A lone tyrosine stands among the valines, alanines and polar residues of the strands that form the binding site on NapD, a chaperone from Alphaproteobacteria. Its partner here is a 94-residue minibinder. All structures and binding effects below are predicted by computation, not measured in a laboratory.

The target sequence: MNSSVHIASLVVQCRPEKLGQVQTAIAAEPGTEIHAADPAGKLVVVVETATEGAITDLSFRLGHTDGVLSCNLVYHAVDDGEAAPFQGSSA

The starting binder: SKSKKELLKELSEEVFAMALTLRALLKRGKKIKAKSIAAKPFTEDPKELLKILNFFLKVLEKAIKAGEPNVKEIKEMYEKVKKRKELVEELAKN

A model of the two together, with the target as the first chain:
Amino acid sequence: MNSSVHIASLVVQCRPEKLGQVQTAIAAEPGTEIHAADPAGKLVVVVETATEGAITDLSFRLGHTDGVLSCNLVYHAVDDGEAAPFQGSSA
Amino acid sequence: SKSKKELLKELSEEVFAMALTLRALLKRGKKIKAKSIAAKPFTEDPKELLKILNFFLKVLEKAIKAGEPNVKEIKEMYEKVKKRKELVEELAKN
Repeated sequence: MNSSVHIASLVVQCRPEKLGQVQTAIAAEPGTEIHAADPAGKLVVVVETATEGAITDLSFRLGHTDGVLSCNLVYHAVDDGEAAPFQGSSA
Repeated sequence: SKSKKELLKELSEEVFAMALTLRALLKRGKKIKAKSIAAKPFTEDPKELLKILNFFLKVLEKAIKAGEPNVKEIKEMYEKVKKRKELVEELAKN
């Protein structure tokens, strides 16, 4: 697991009165950053993981967190930053 | 059945989330500045949303021209944003 990184953005909707509890639950997950939270209970979370499976597991956990109404994976990208695996290979 | 206002709300959430994903990719790729994507979140005004979508398309075009890594992902996002712009234009007509 050297330099390959999975990047995902999740939109989380929670009950507004549970916003603090949900933020705490997200902060306990490694590799997450909360980029927006509004008083209506919307959160946008960016996560960086070593595997695609970790994104799926996180989305499932957040969707089953008390106070969370939905957790949707909006976008998933892979940054393969291994040392120059190809330098414009000559054909 | 959802009102046009509710549809615009859902579209703005999706556009904002996609913009943050692009921002993270551009920060890692370092070919163009990601700051310029920081848009007003969660607008329900179709004219404001169109301004955001048009700006988003311009940033995506710059990223493609600059040779950002993950160009396949960026091109796919471009097509999604373009379709969302068309939908907002239809909703704005009444």

That tyrosine is the target's Tyr75. The binder lays its first helix across the site, with support from a loop and its third helix. Every swap is made in the binder, and each variant is compared with the working design, the best one so far.

The binder's Glu13 forms a salt bridge with target Lys42, while Glu76 grazes target Tyr75. How do lysine in place of Glu13 and aspartate in place of Glu76 alter recognition of the target?

Predicted recognition worsens, and no reliable pose emerges. Putting a positive charge beside Lys42 probably turns attraction into repulsion, though the second swap may contribute.

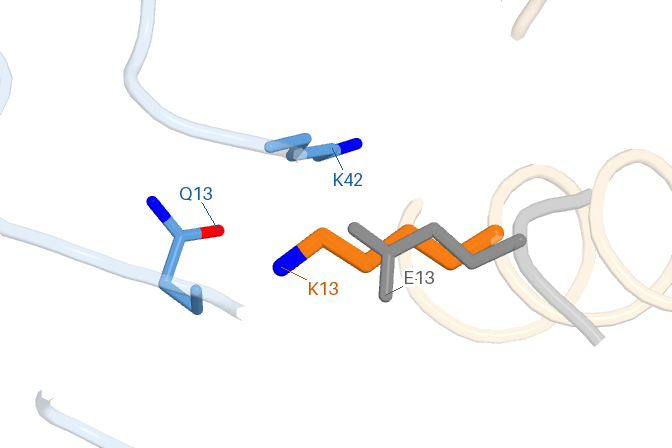
Lysine (orange) in place of Glu13 (gray), overlaid on the earlier pose near target Gln13 and Lys42 (blue). The close-ups each come from a single predicted structure, whose polar contacts are dashed; a bond that most other predictions lack is treated as absent in the text.

Glu14 rests against target Val74, and Ala24 against target Ile7. Do aspartate in place of Glu14 and glycine in place of Ala24 confer improved recognition?

No, modelled recognition worsens, leaving the binder's placement uncertain. Both swaps shorten a contacting side chain, and glycine may also loosen the helix.

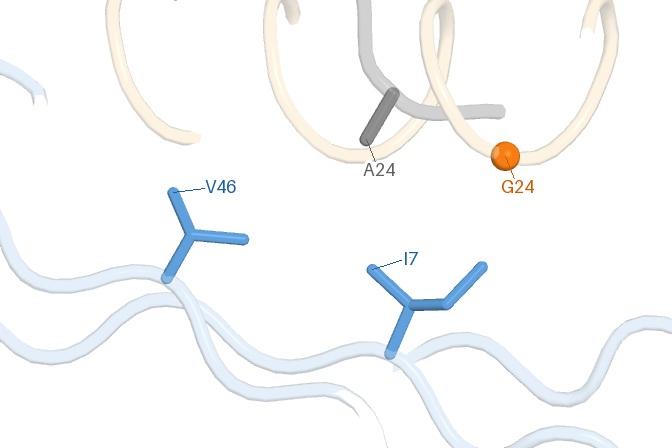
Glycine in place of Ala24, with target Ile7 and Val46.

Phe16 covers target Ala36 and Val44, and the loop's Phe42 leans on target Lys42. Would histidine in place of Phe16 and serine in place of Phe42 hurt how the binder sticks?

Yes, they are predicted to hurt, and the binder finds no clear seat. Losing two large nonpolar surfaces is a plausible cause.

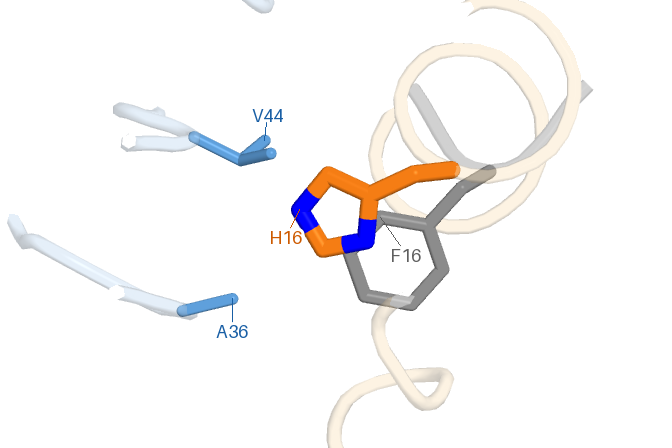
Histidine in place of Phe16, overlaid on the earlier pose near target Ala36 and Val44.

Arg28 touches target Val5 and forms salt bridges with target Glu48 and Asp79. How does recognition change with threonine in place of Arg28, plus isoleucine in place of Phe16 over target Ala36 and Val44?

It is predicted to worsen, with no dependable pose. Threonine is short and uncharged, so the salt bridges presumably go; isoleucine's share is unknown.

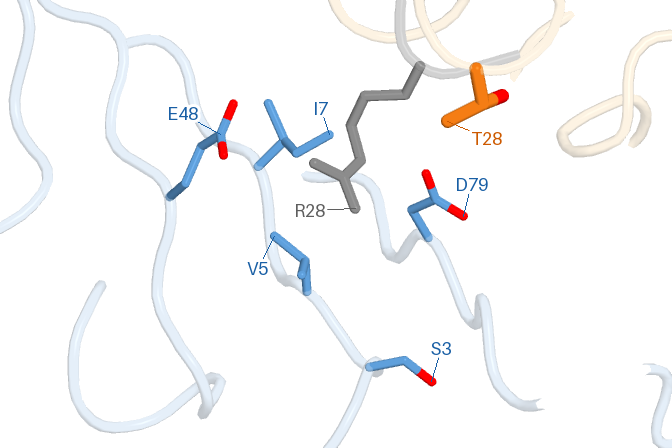
Threonine in place of Arg28, overlaid on the earlier pose near target Val5, Glu48 and Asp79.

Ala17 sits against target Val74. Does serine in place of Ala17, together with lysine in place of the salt-bridging Arg28, improve recognition?

No, computed recognition worsens, and the pose is unresolved. Lysine keeps the charge but may span two acids less well than arginine's broad tip, and serine may be too polar beside valine.

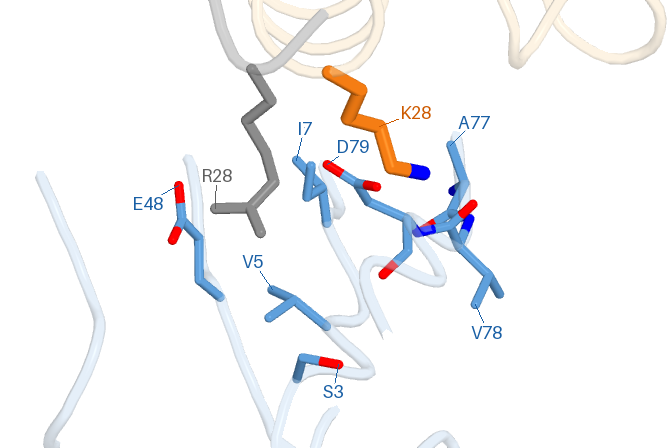
Lysine in place of Arg28, overlaid on the earlier pose near target Val5, Glu48 and Asp79.

On the third helix, Met77 lies against target Tyr75, which Lys80 only brushes. Would phenylalanine in place of Met77 and methionine in place of Lys80 hurt binding?

Yes, binding is expected to suffer, and no convincing complex forms. A flexible methionine at position 77 may fit the tyrosine better than a rigid ring does.

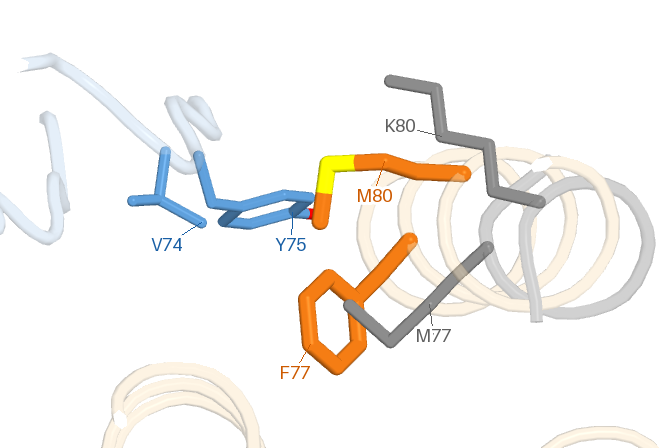
Phenylalanine in place of Met77 and methionine in place of Lys80, with target Val74 and Tyr75.

Thr21 hydrogen-bonds to target Ser9 and touches target Tyr75. How do glutamate in place of Thr21 and asparagine in place of Arg28, the partner of target Glu48 and Asp79, alter recognition?

Recognition worsens in the model, without a trustworthy pose. The pair may bury a charge mid-interface while removing a useful one at the edge.

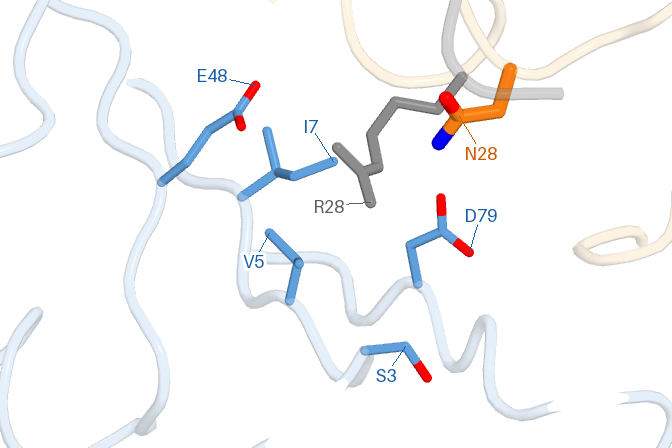
Asparagine in place of Arg28, overlaid on the earlier pose near target Val5, Glu48 and Asp79.

Arg23 skims target His35, and Leu25 presses on target Ile7. Do isoleucine in place of Arg23 and valine in place of Leu25 confer improved recognition?

No, predicted recognition worsens, and the binder cannot be placed with confidence. Both new side chains branch close to the backbone, which helices tend to dislike, and valine may fall short of Ile7.

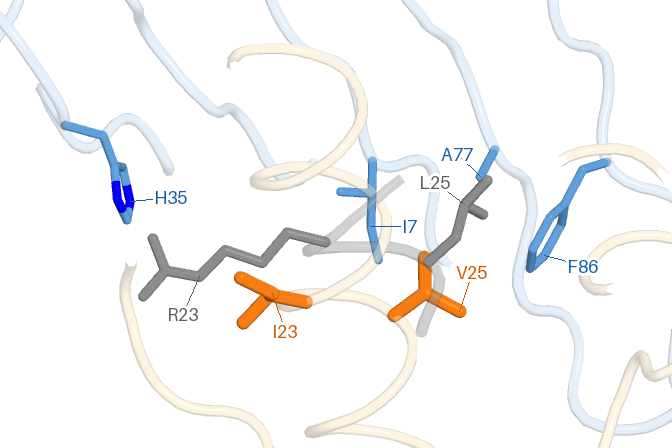
Isoleucine in place of Arg23 and valine in place of Leu25, with target Ile7 and His35.

Ala17 meets target Val74, whereas the binder's Ile74 makes no lasting target contact. Would phenylalanine in place of Ala17 and tryptophan in place of Ile74 hurt how the binder sticks?

Yes, they are predicted to hurt, with no settled pose. Phenylalanine may wedge the helix away from the strands, while tryptophan could crowd the binder's own fold.

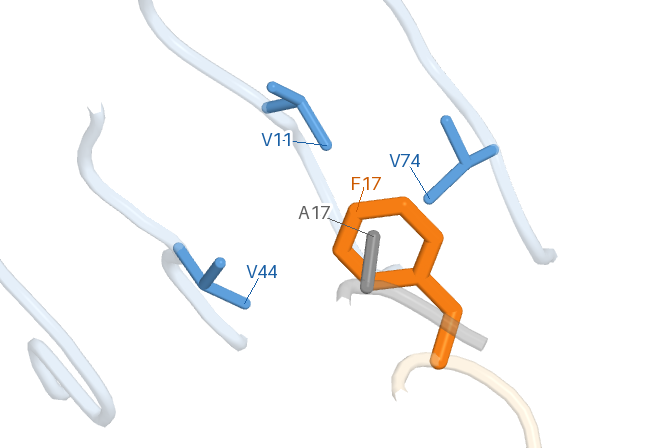
Phenylalanine in place of Ala17, with target Val11, Val44 and Val74.

Phe16 still covers target Ala36 and Val44, and Thr21 meets target Ser9 and Tyr75. How do methionine in place of Phe16 and valine in place of Thr21 alter recognition?

Predicted recognition improves greatly, and both swaps enter the working design. Met16 lies against target His35 and Val44, while Val21 gives up the hydrogen bond and nestles among target Ile7, Ala8 and Tyr75. Valine has threonine's shape with a methyl replacing the hydroxyl, which probably suits this largely nonpolar patch, and methionine may let the helix settle. Neither swap can be credited alone.

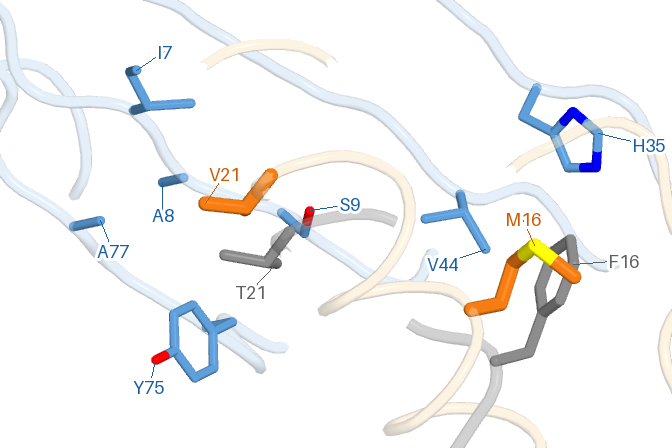
Methionine in place of Phe16 and valine in place of Thr21, with target Ile7, Ser9, His35, Val44 and Tyr75.

Arg23 now grazes target Glu33, and Phe42 rests on target Lys42 and Val44. Do glutamate in place of Arg23 and arginine in place of Phe42 improve recognition?

No, modelled recognition worsens. Glu23 has no stable contact, Arg42 forms a salt bridge with target Asp38, and Leu25 reaches target Asp79. These gains apparently do not repay the lost aromatic packing, though the charge reversal may also matter.

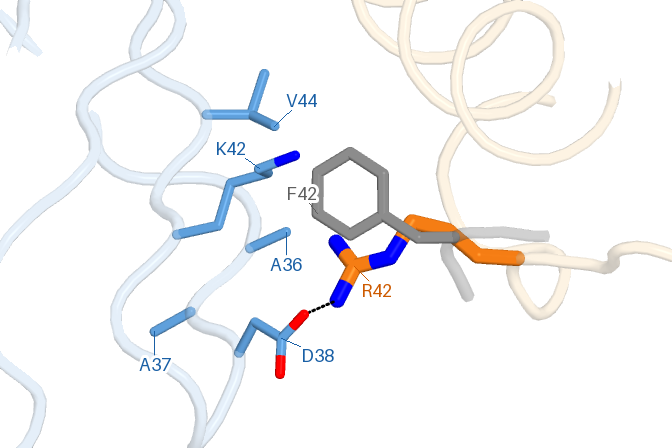
Arginine in place of Phe42, with target Asp38, Lys42 and Val44.

Met16 touches target His35 and Val44; Ala17 meets target Val74 and hydrogen-bonds through its backbone to target Ser9. Would glutamine in place of Met16 and isoleucine in place of Ala17 hurt binding?

Yes, they are predicted to hurt badly, and no reliable pose remains. The backbone bond suggests little room for bulk at position 17, and glutamine brings a polar group toward Val44.

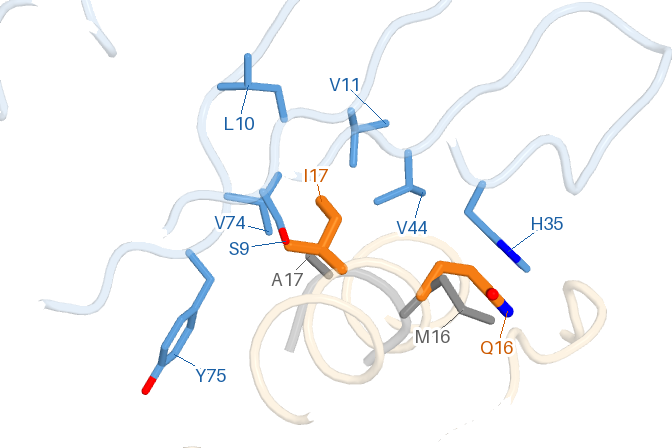
Glutamine in place of Met16 and isoleucine in place of Ala17, overlaid on the earlier pose near target Ser9, His35, Val44 and Val74.

Asn70, in a binder loop, hydrogen-bonds to target Asp79 and the backbone of target Asp80. How does recognition change with histidine in place of Asn70, plus alanine in place of Met16 beside target His35 and Val44?

Computed recognition worsens. His70 keeps the bond to Asp79 but not the one to Asp80, and Ala16 scarcely reaches Val44. Either loss could explain the decline.

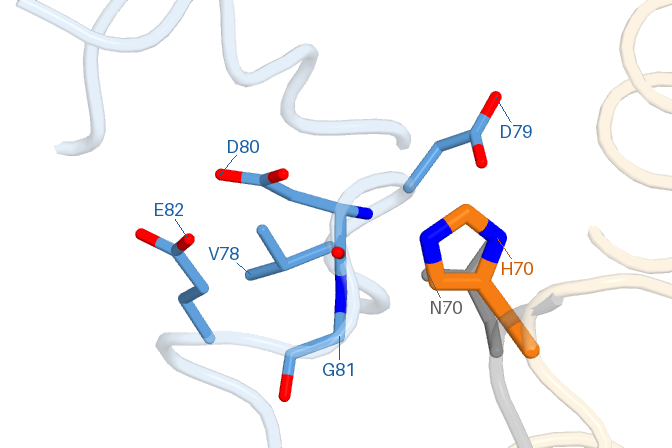
Histidine in place of Asn70, with target Val78, Asp79 and Asp80.

Glu13 lies against target Val11 and pairs with target Lys42, while Leu25 covers target Ile7. Do aspartate in place of Glu13 and proline in place of Leu25 confer improved recognition?

No, predicted recognition worsens sharply. Asp13 keeps the salt bridge but leaves Val11, and Pro25 merely brushes target Asp79. The binder shifts, so that Met16 and Leu20 lose their packing against target Val44, and Arg28 its packing against Asp79. Proline may distort this stretch of helix, besides giving up Ile7.

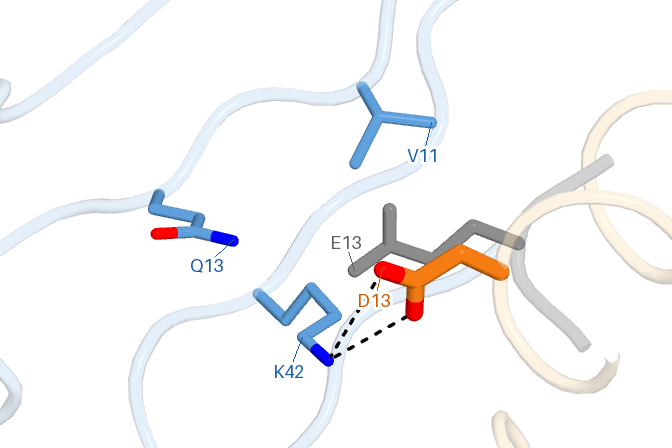
Aspartate in place of Glu13, with target Val11, Gln13 and Lys42.

Met16 contacts target His35 and Val44, and Leu25 contacts target Ile7. Would phenylalanine in place of Met16 and glutamate in place of Leu25 hurt how the binder sticks?

Yes, the predicted harm is large, and the pose becomes uncertain. The starting binder accommodates phenylalanine, so a charge beside nonpolar Ile7 is a reasonable suspect, although undoing the methionine may cost something too.

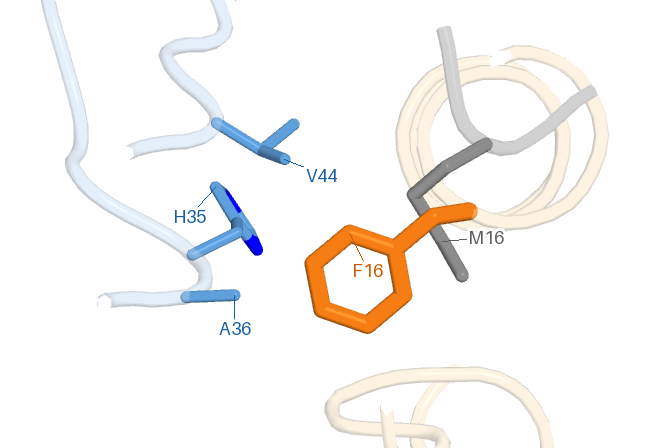
Phenylalanine in place of Met16, with target His35, Ala36 and Val44.

Glu13 engages target Val11 and Lys42, while Arg23 just reaches target Glu33. How do histidine in place of Glu13 and aspartate in place of Arg23 alter recognition?

Recognition is predicted to worsen. His13 touches Lys42 without a salt bridge, Asp23 holds no steady contact, and the binder's Phe42 leaves Lys42. Leu25 gains target Asp79 and Glu73 bonds to the backbone of target Val78, but the losses around the lysine seem to outweigh these.

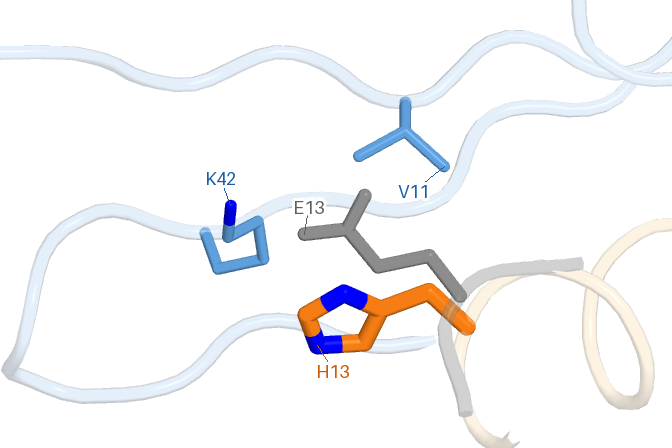
Histidine in place of Glu13, with target Val11 and Lys42.

Glu14 rests on target Val74, and Leu20 on target His35, Val44 and Val46. Do glutamine in place of Glu14 and proline in place of Leu20 confer improved recognition?

Yes, predicted recognition improves, and both swaps are kept. Each new residue retains its predecessor's partners. The binder's Ala39 gains target His35, while Met16 loses target Val44 and Val21 loses target Ala8. These contacts do not readily explain the gain. Proline usually strains a helix, but its compact ring seems tolerated here, and the benefit could come from either swap.

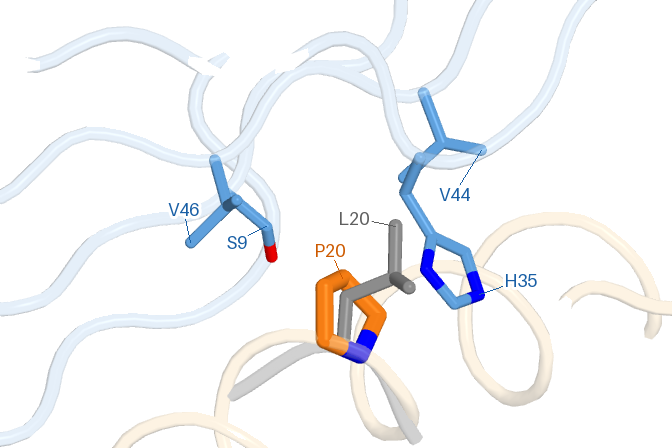
Proline in place of Leu20, with target Ser9, His35, Val44 and Val46.

This variant, carrying Gln14, Met16, Pro20 and Val21, is the best overall and is predicted to bind far better than the start.

Its sequence: SKSKKELLKELSEQVMAMAPVLRALLKRGKKIKAKSIAAKPFTEDPKELLKILNFFLKVLEKAIKAGEPNVKEIKEMYEKVKKRKELVEELAKN

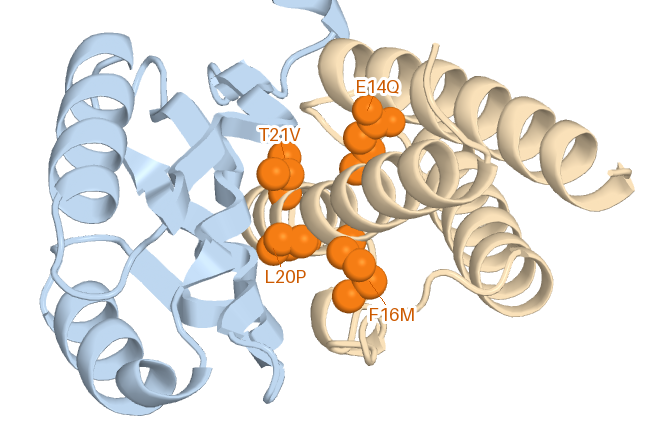
The final complex, with the target pale blue, the binder pale orange and side chains that differ from the start as orange spheres.

The predictions favor a binder helix with a compact, nonpolar face toward NapD's strands: alanine at 17 beside target Ser9 and Val74, proline at 20 over target His35, Val44 and Val46, valine at 21 between target Ile7 and Tyr75, and Ala24 and Leu25 on Ile7. Charges flank this face, with Glu13 paired to target Lys42 and Arg28 to target Asp79. The binder's Phe42 adds aromatic cover over Val44, and its Met18, Met77 and Lys80 surround Tyr75. Gln14 and Met16 belong to the favored combination, though their separate worth is unknown and Met16 is not among the final interface's firm contacts.

Because the swaps all come in pairs, the warnings are inferences. The predictions disfavor bulk at binder position 17, charge at 21 or 25, proline at 25, tiny or polar residues at 16, loss of the ring at 42, and replacement of either salt-bridging residue, even by one of the same charge.